# Reading the interface of a calpastatin minibinder

The target was a protein from Alphaproteobacteria annotated as calpastatin, possibly a single domain of it. Its site combined loops bearing W19, S29, R31 and S90 with helices bearing W78, M92, V139 and K143.

Target sequence: MPPAGIFFGQKKTGALPSWPLLAENIPGSPRLARAEQRPNGPEGIMAELQEFVQAQDRHWPQILAELRDGRKATHWIWYVFPQLDSLGRSQMARHFGLTGRDEAADYLAHPVLGPRLRDATELLLRHEDTAPEDILGPVDALKVRSCMTLFEAVPGAPGCFREVLNLLYAGQRCPVTREALT

Starting binder, 74 residues in three helices: MDEKIRKLVKEYDEEFEHIYRRNPGIEPFEIGKAVFIDVMGFVDELPEEERKRIAAALKEEAKRLVAEYRRREQ

All structures and binding effects here were model predictions, and experiments might disagree. Each mutant carried one or more swaps in the binder and was compared with the template, the best design up to that point.

## 1. D38M+E45I

For D38M+E45I, the predicted consequence was much weaker binding. Binder D38, in helix 2, had rested against target W78 and M92 and formed a salt bridge with K143, while loop residue E45 had paired with target R31. Hydrophobic replacements could supply neither charge, and the mutant could not be placed reliably.

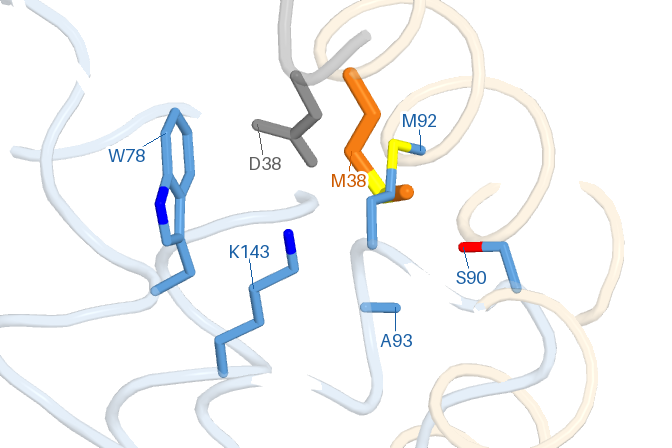
D38M overlaid on the template's pose near target W78, M92 and K143, with the old side chain gray, the new one orange and target residues blue. These views use one predicted model apiece and draw its polar contacts as dashes; some don't hold up in repeat predictions, and the text doesn't count them.

## 2. D38I

Against the target, the D38I form was predicted to perform far worse than the template. Changing this position alone left the binding mode uncertain. Isoleucine might suit target W78 and M92, but cannot pair with K143, suggesting that the carboxylate mattered.

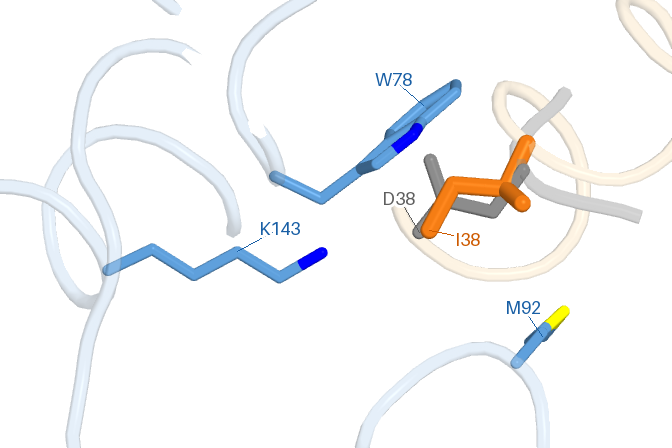
D38I overlaid on the template's pose beside target W78, M92 and K143.

## 3. E11V+V39I+A55P

The affinity forecast for E11V+V39I+A55P was a steep decline. Binder E11, in helix 1, had hydrogen-bonded to the backbone of target Q91 and M92, which valine's side chain cannot do. V39 had touched target M92, and A55 lay in helix 3, which proline could distort. No dependable pose emerged to separate these possibilities.

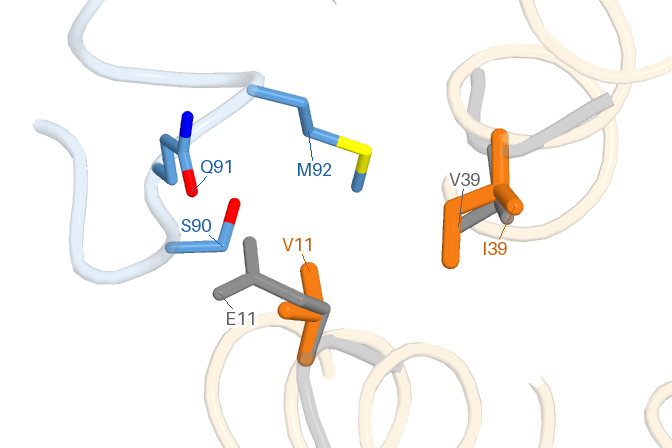
E11V and V39I overlaid on the template's pose near target S90, Q91 and M92.

## 4. E11L+D44N

In summary, E11L+D44N was a large predicted setback, with no trustworthy placement. Leucine again removed binder E11's hydrogen-bonding group. Asparagine neutralized loop residue D44, which had lain against target G28 and S29 and bonded to the S29 backbone. Either change could have been responsible.

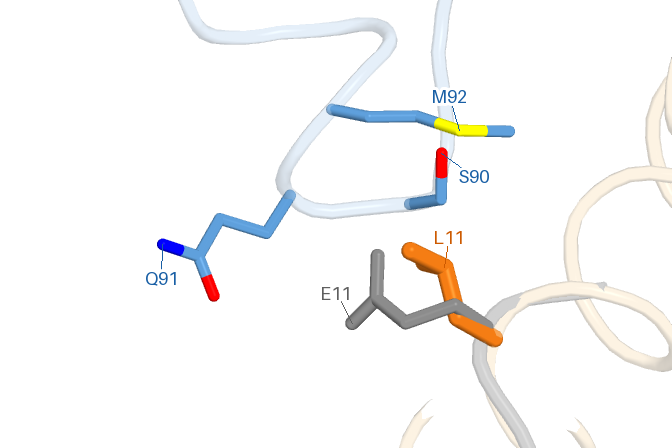
E11L overlaid on the template's pose near target S90, Q91 and M92.

## 5. K33N

The K33N mutant was predicted to bind about as well as the template. In helix 2, lysine had leaned on target W19; asparagine hydrogen-bonded to it and touched L16. Binder F29 also reached target L16, while F36 lost target P20. These exchanges apparently balanced, and the template kept K33.

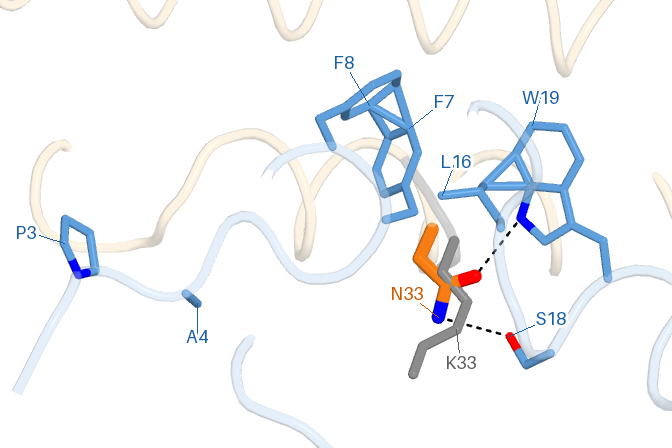
K33N with target L16, S18 and W19.

## 6. E11Q+D38P+E45D

With E11Q+D38P+E45D, modelled binding worsened greatly and the pose was unresolved. Glutamine removed binder E11's charge, and aspartate shortened E45's reach toward target R31. Proline eliminated the partner for target K143 and could kink helix 2. The result fitted a need for D38 without isolating it.

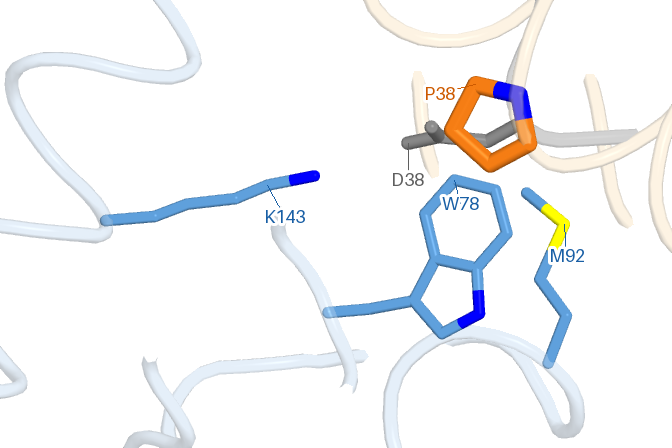
D38P overlaid on the template's pose near target W78, M92 and K143.

## 7. Y12N+R22K+K33S

The Y12N+R22K+K33S form performed far below the template in the predictions, without a reliable pose. In helix 1, Y12 had only grazed target W19, and R22 had skimmed target S86, L87 and V176. K33 had contacted W19 but had tolerated asparagine. These modest contacts did not explain so large a drop.

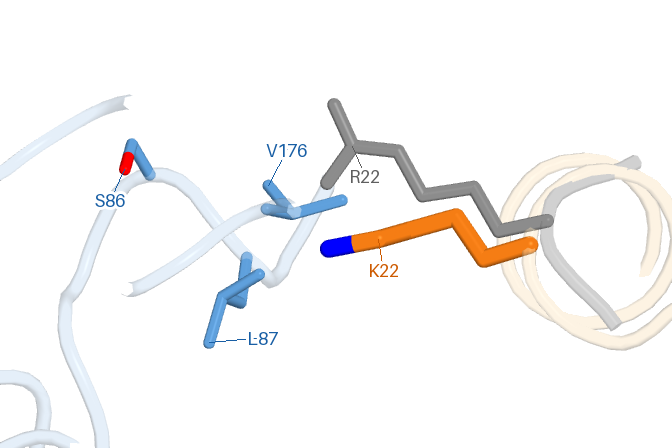
R22K overlaid on the template's pose near target S86, L87 and V176.

## 8. E15A

Computed affinity for E15A declined sharply, and placement became uncertain. From helix 1, binder E15 had hydrogen-bonded to the backbone of target R89 and S90 and to the S90 side chain, while touching M92. Alanine lacks both the reach and the polar tip, so this single swap suggested that E15 anchored the target loop.

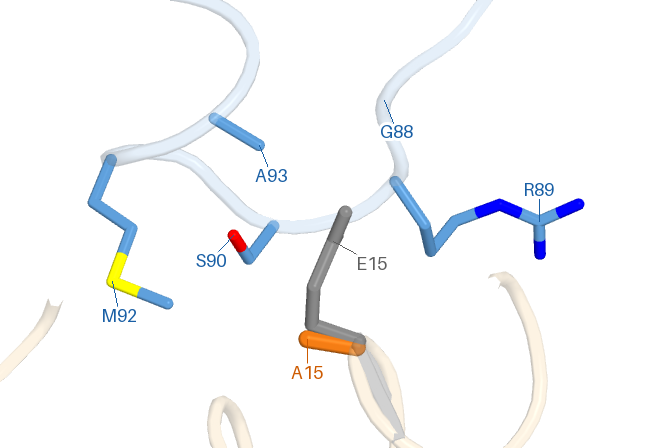
E15A overlaid on the template's pose near target R89, S90 and M92.

## 9. G41I

The verdict on G41I was a large predicted improvement. Glycine in helix 2 had offered only a backbone hydrogen bond to target S29. Isoleucine nestled among target I26, S29, P30, W78 and M92, probably filling a largely hydrophobic vacancy.

The pose shifted, and binder R51 gained a bond to the target A23 backbone, while E11 lost its bond to the Q91 backbone. This mutant became the template.

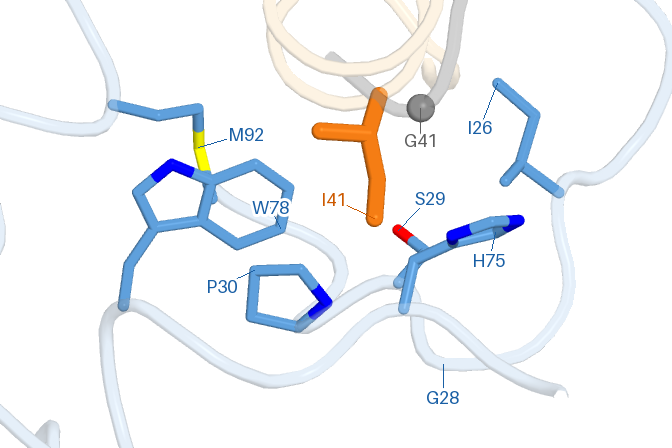
G41I among target I26, S29, P30, W78 and M92.

## 10. M40W

The M40W mutant was expected to bind far worse. Methionine in helix 2 had just brushed target A23 and I26, whereas tryptophan pressed against both. Binder E11 and R22 gained contacts, but D38 lost target M92. The bulky ring may have disturbed the neighboring fit, though the contacts gave no clear explanation.

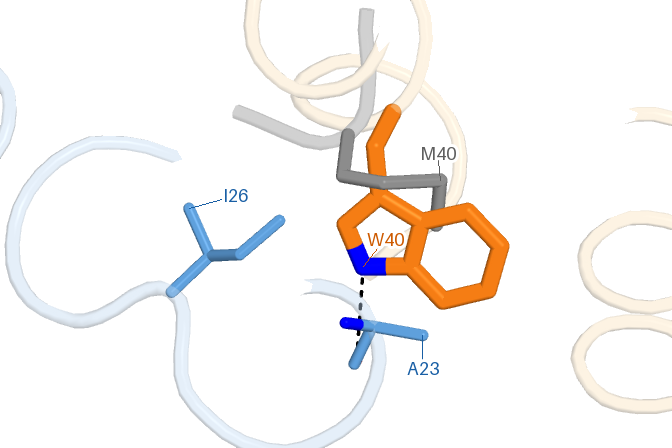
M40W beside target A23 and I26.

## 11. F36R+E50Q+E73R

Under F36R+E50Q+E73R, predicted binding weakened greatly. Binder F36, in helix 2, had lain against target W19; arginine made no lasting contact, and the binder sat differently. Positions 50 and 73, in helix 3, had no persistent target contact before or after. Losing the aromatic pairing was a plausible but unisolated cause.

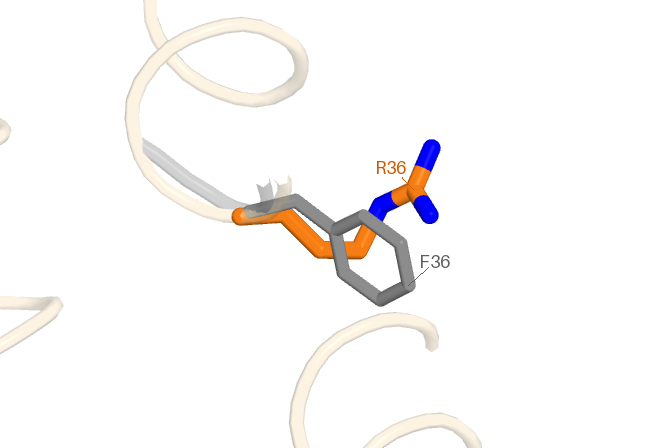
F36R with the old binder overlaid on the new pose and no target residue near enough to draw.

## 12. E45D

Against the target, the E45D form was modelled on a par with the template. Binder E45 had touched target R31, whereas the shorter aspartate only grazed A33, and binder R51 lost its bond to target A23. Neither contact seemed essential here. The template stayed unchanged.

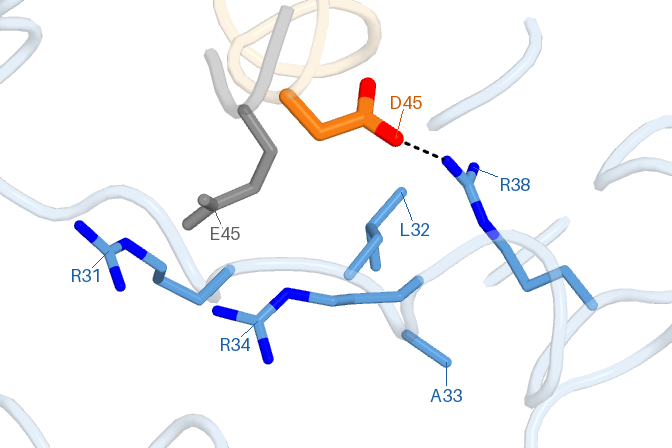
E45D near target R31, L32 and A33.

## 13. L58D

The affinity prediction for L58D was a steep decline, with no credible pose. Binder L58, in helix 3, had made no sustained target contact, so the interface offered no explanation. A charge replacing this hydrophobic side chain may have destabilized the binder's own helical bundle.

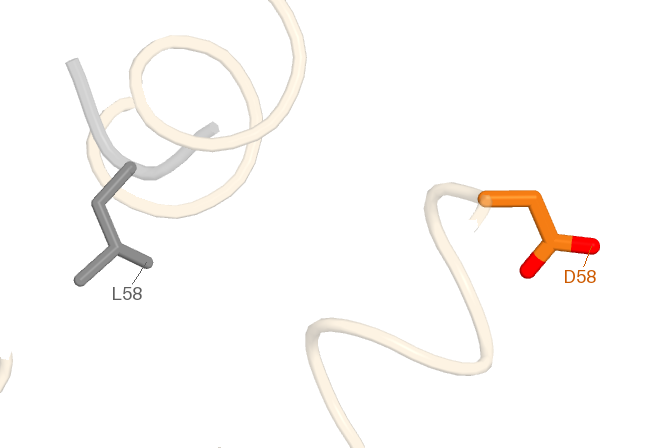
L58D overlaid on the template's pose, with no target residue near enough to draw.

## 14. I26D+D38V

Overall, I26D+D38V was a major computed setback and could not be positioned reliably. Binder I26, in a loop, had covered target P138, V139 and L142, a hydrophobic patch ill suited to aspartate. Binder D38 now hydrogen-bonded to target W78 and S90 in the template, a role valine could not fill. Both swaps plausibly contributed.

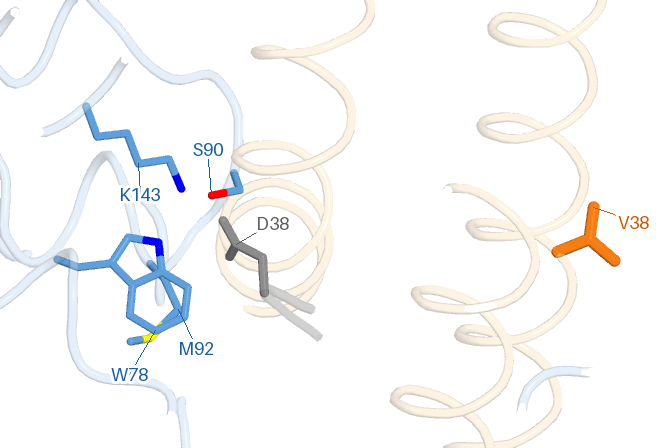
D38V overlaid on the template's pose near target W78, S90, M92 and K143.

## 15. H18F+E45R

The H18F+E45R mutant was predicted to bind better. In helix 1, histidine had touched target L87 and R89 and bonded to the L87 backbone. Phenylalanine gave up that bond but spread across L87, G88 and R89.

Binder R45 placed a like charge near target R31, which would ordinarily repel. The ring's fit may have outweighed this, although neither swap was tested alone. Both entered the template.

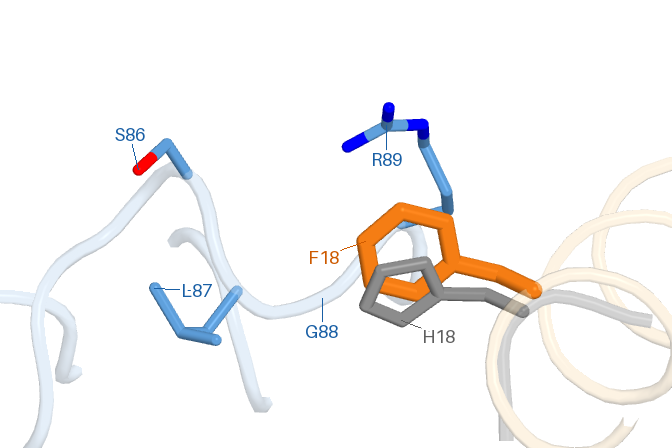
H18F beside target L87, G88 and R89.

## 16. F42H+V66I+R70E

For F42H+V66I+R70E, modelled binding improved. In helix 2, H42 kept phenylalanine's contacts with target Q91 and M92 but lost L32. In helix 3, I66 reached target W19, which valine had not steadily touched, while position 70 remained out of contact.

Binder D38 regained its salt bridge with target K143, and E11 bonded to the target Q91 backbone instead of its side chain. No single swap could be credited, and all three were kept.

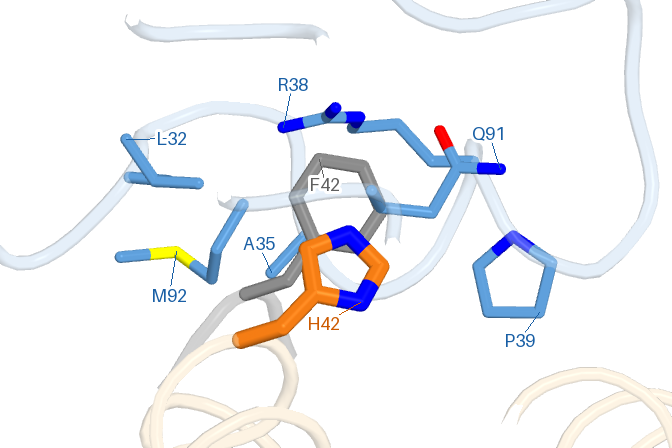
F42H near target L32, Q91 and M92.

## What the target wanted

Mutant 16 was the best design overall, carrying H18F+G41I+F42H+E45R+V66I+R70E. It was predicted to bind far better than the starting binder, through a confidently modelled interface.

Final sequence: MDEKIRKLVKEYDEEFEFIYRRNPGIEPFEIGKAVFIDVMIHVDRLPEEERKRIAAALKEEAKRLIAEYERREQ

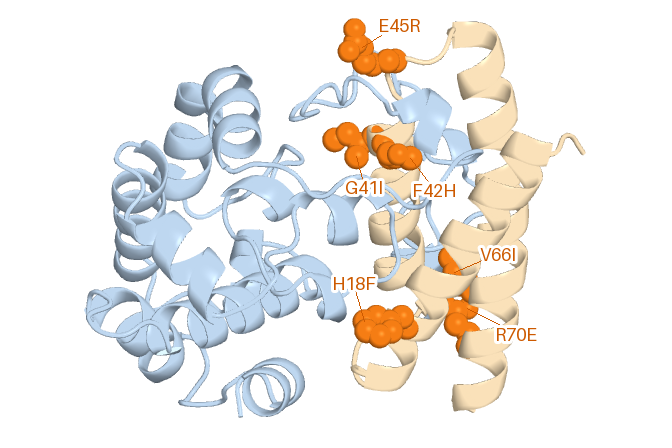
The final complex, with the target pale blue, the binder pale orange and side chains differing from the start as orange spheres.

The predictions favored acidic anchors beside hydrophobic packing. Single swaps gave the clearest support to binder E15 at the target R89 and S90 backbone, D38 facing target W78, S90 and K143, and I41 filling the space by target I26, P30, W78 and M92.

Combined swaps lent weaker support to binder E11 near target Q91, an aromatic F18 over target L87 to R89, and a hydrophobic I26 against target P138, V139 and L142. The same held for F36 and I66, which joined binder F29, K33 and A62 around target W19. Binder position 33 tolerated asparagine, and position 45 appeared not to need an acid.

The predictions argued against removing the carboxylates at binder positions 15 and 38, placing tryptophan at 40, or introducing aspartate at 58, where the binder's own fold was probably at stake.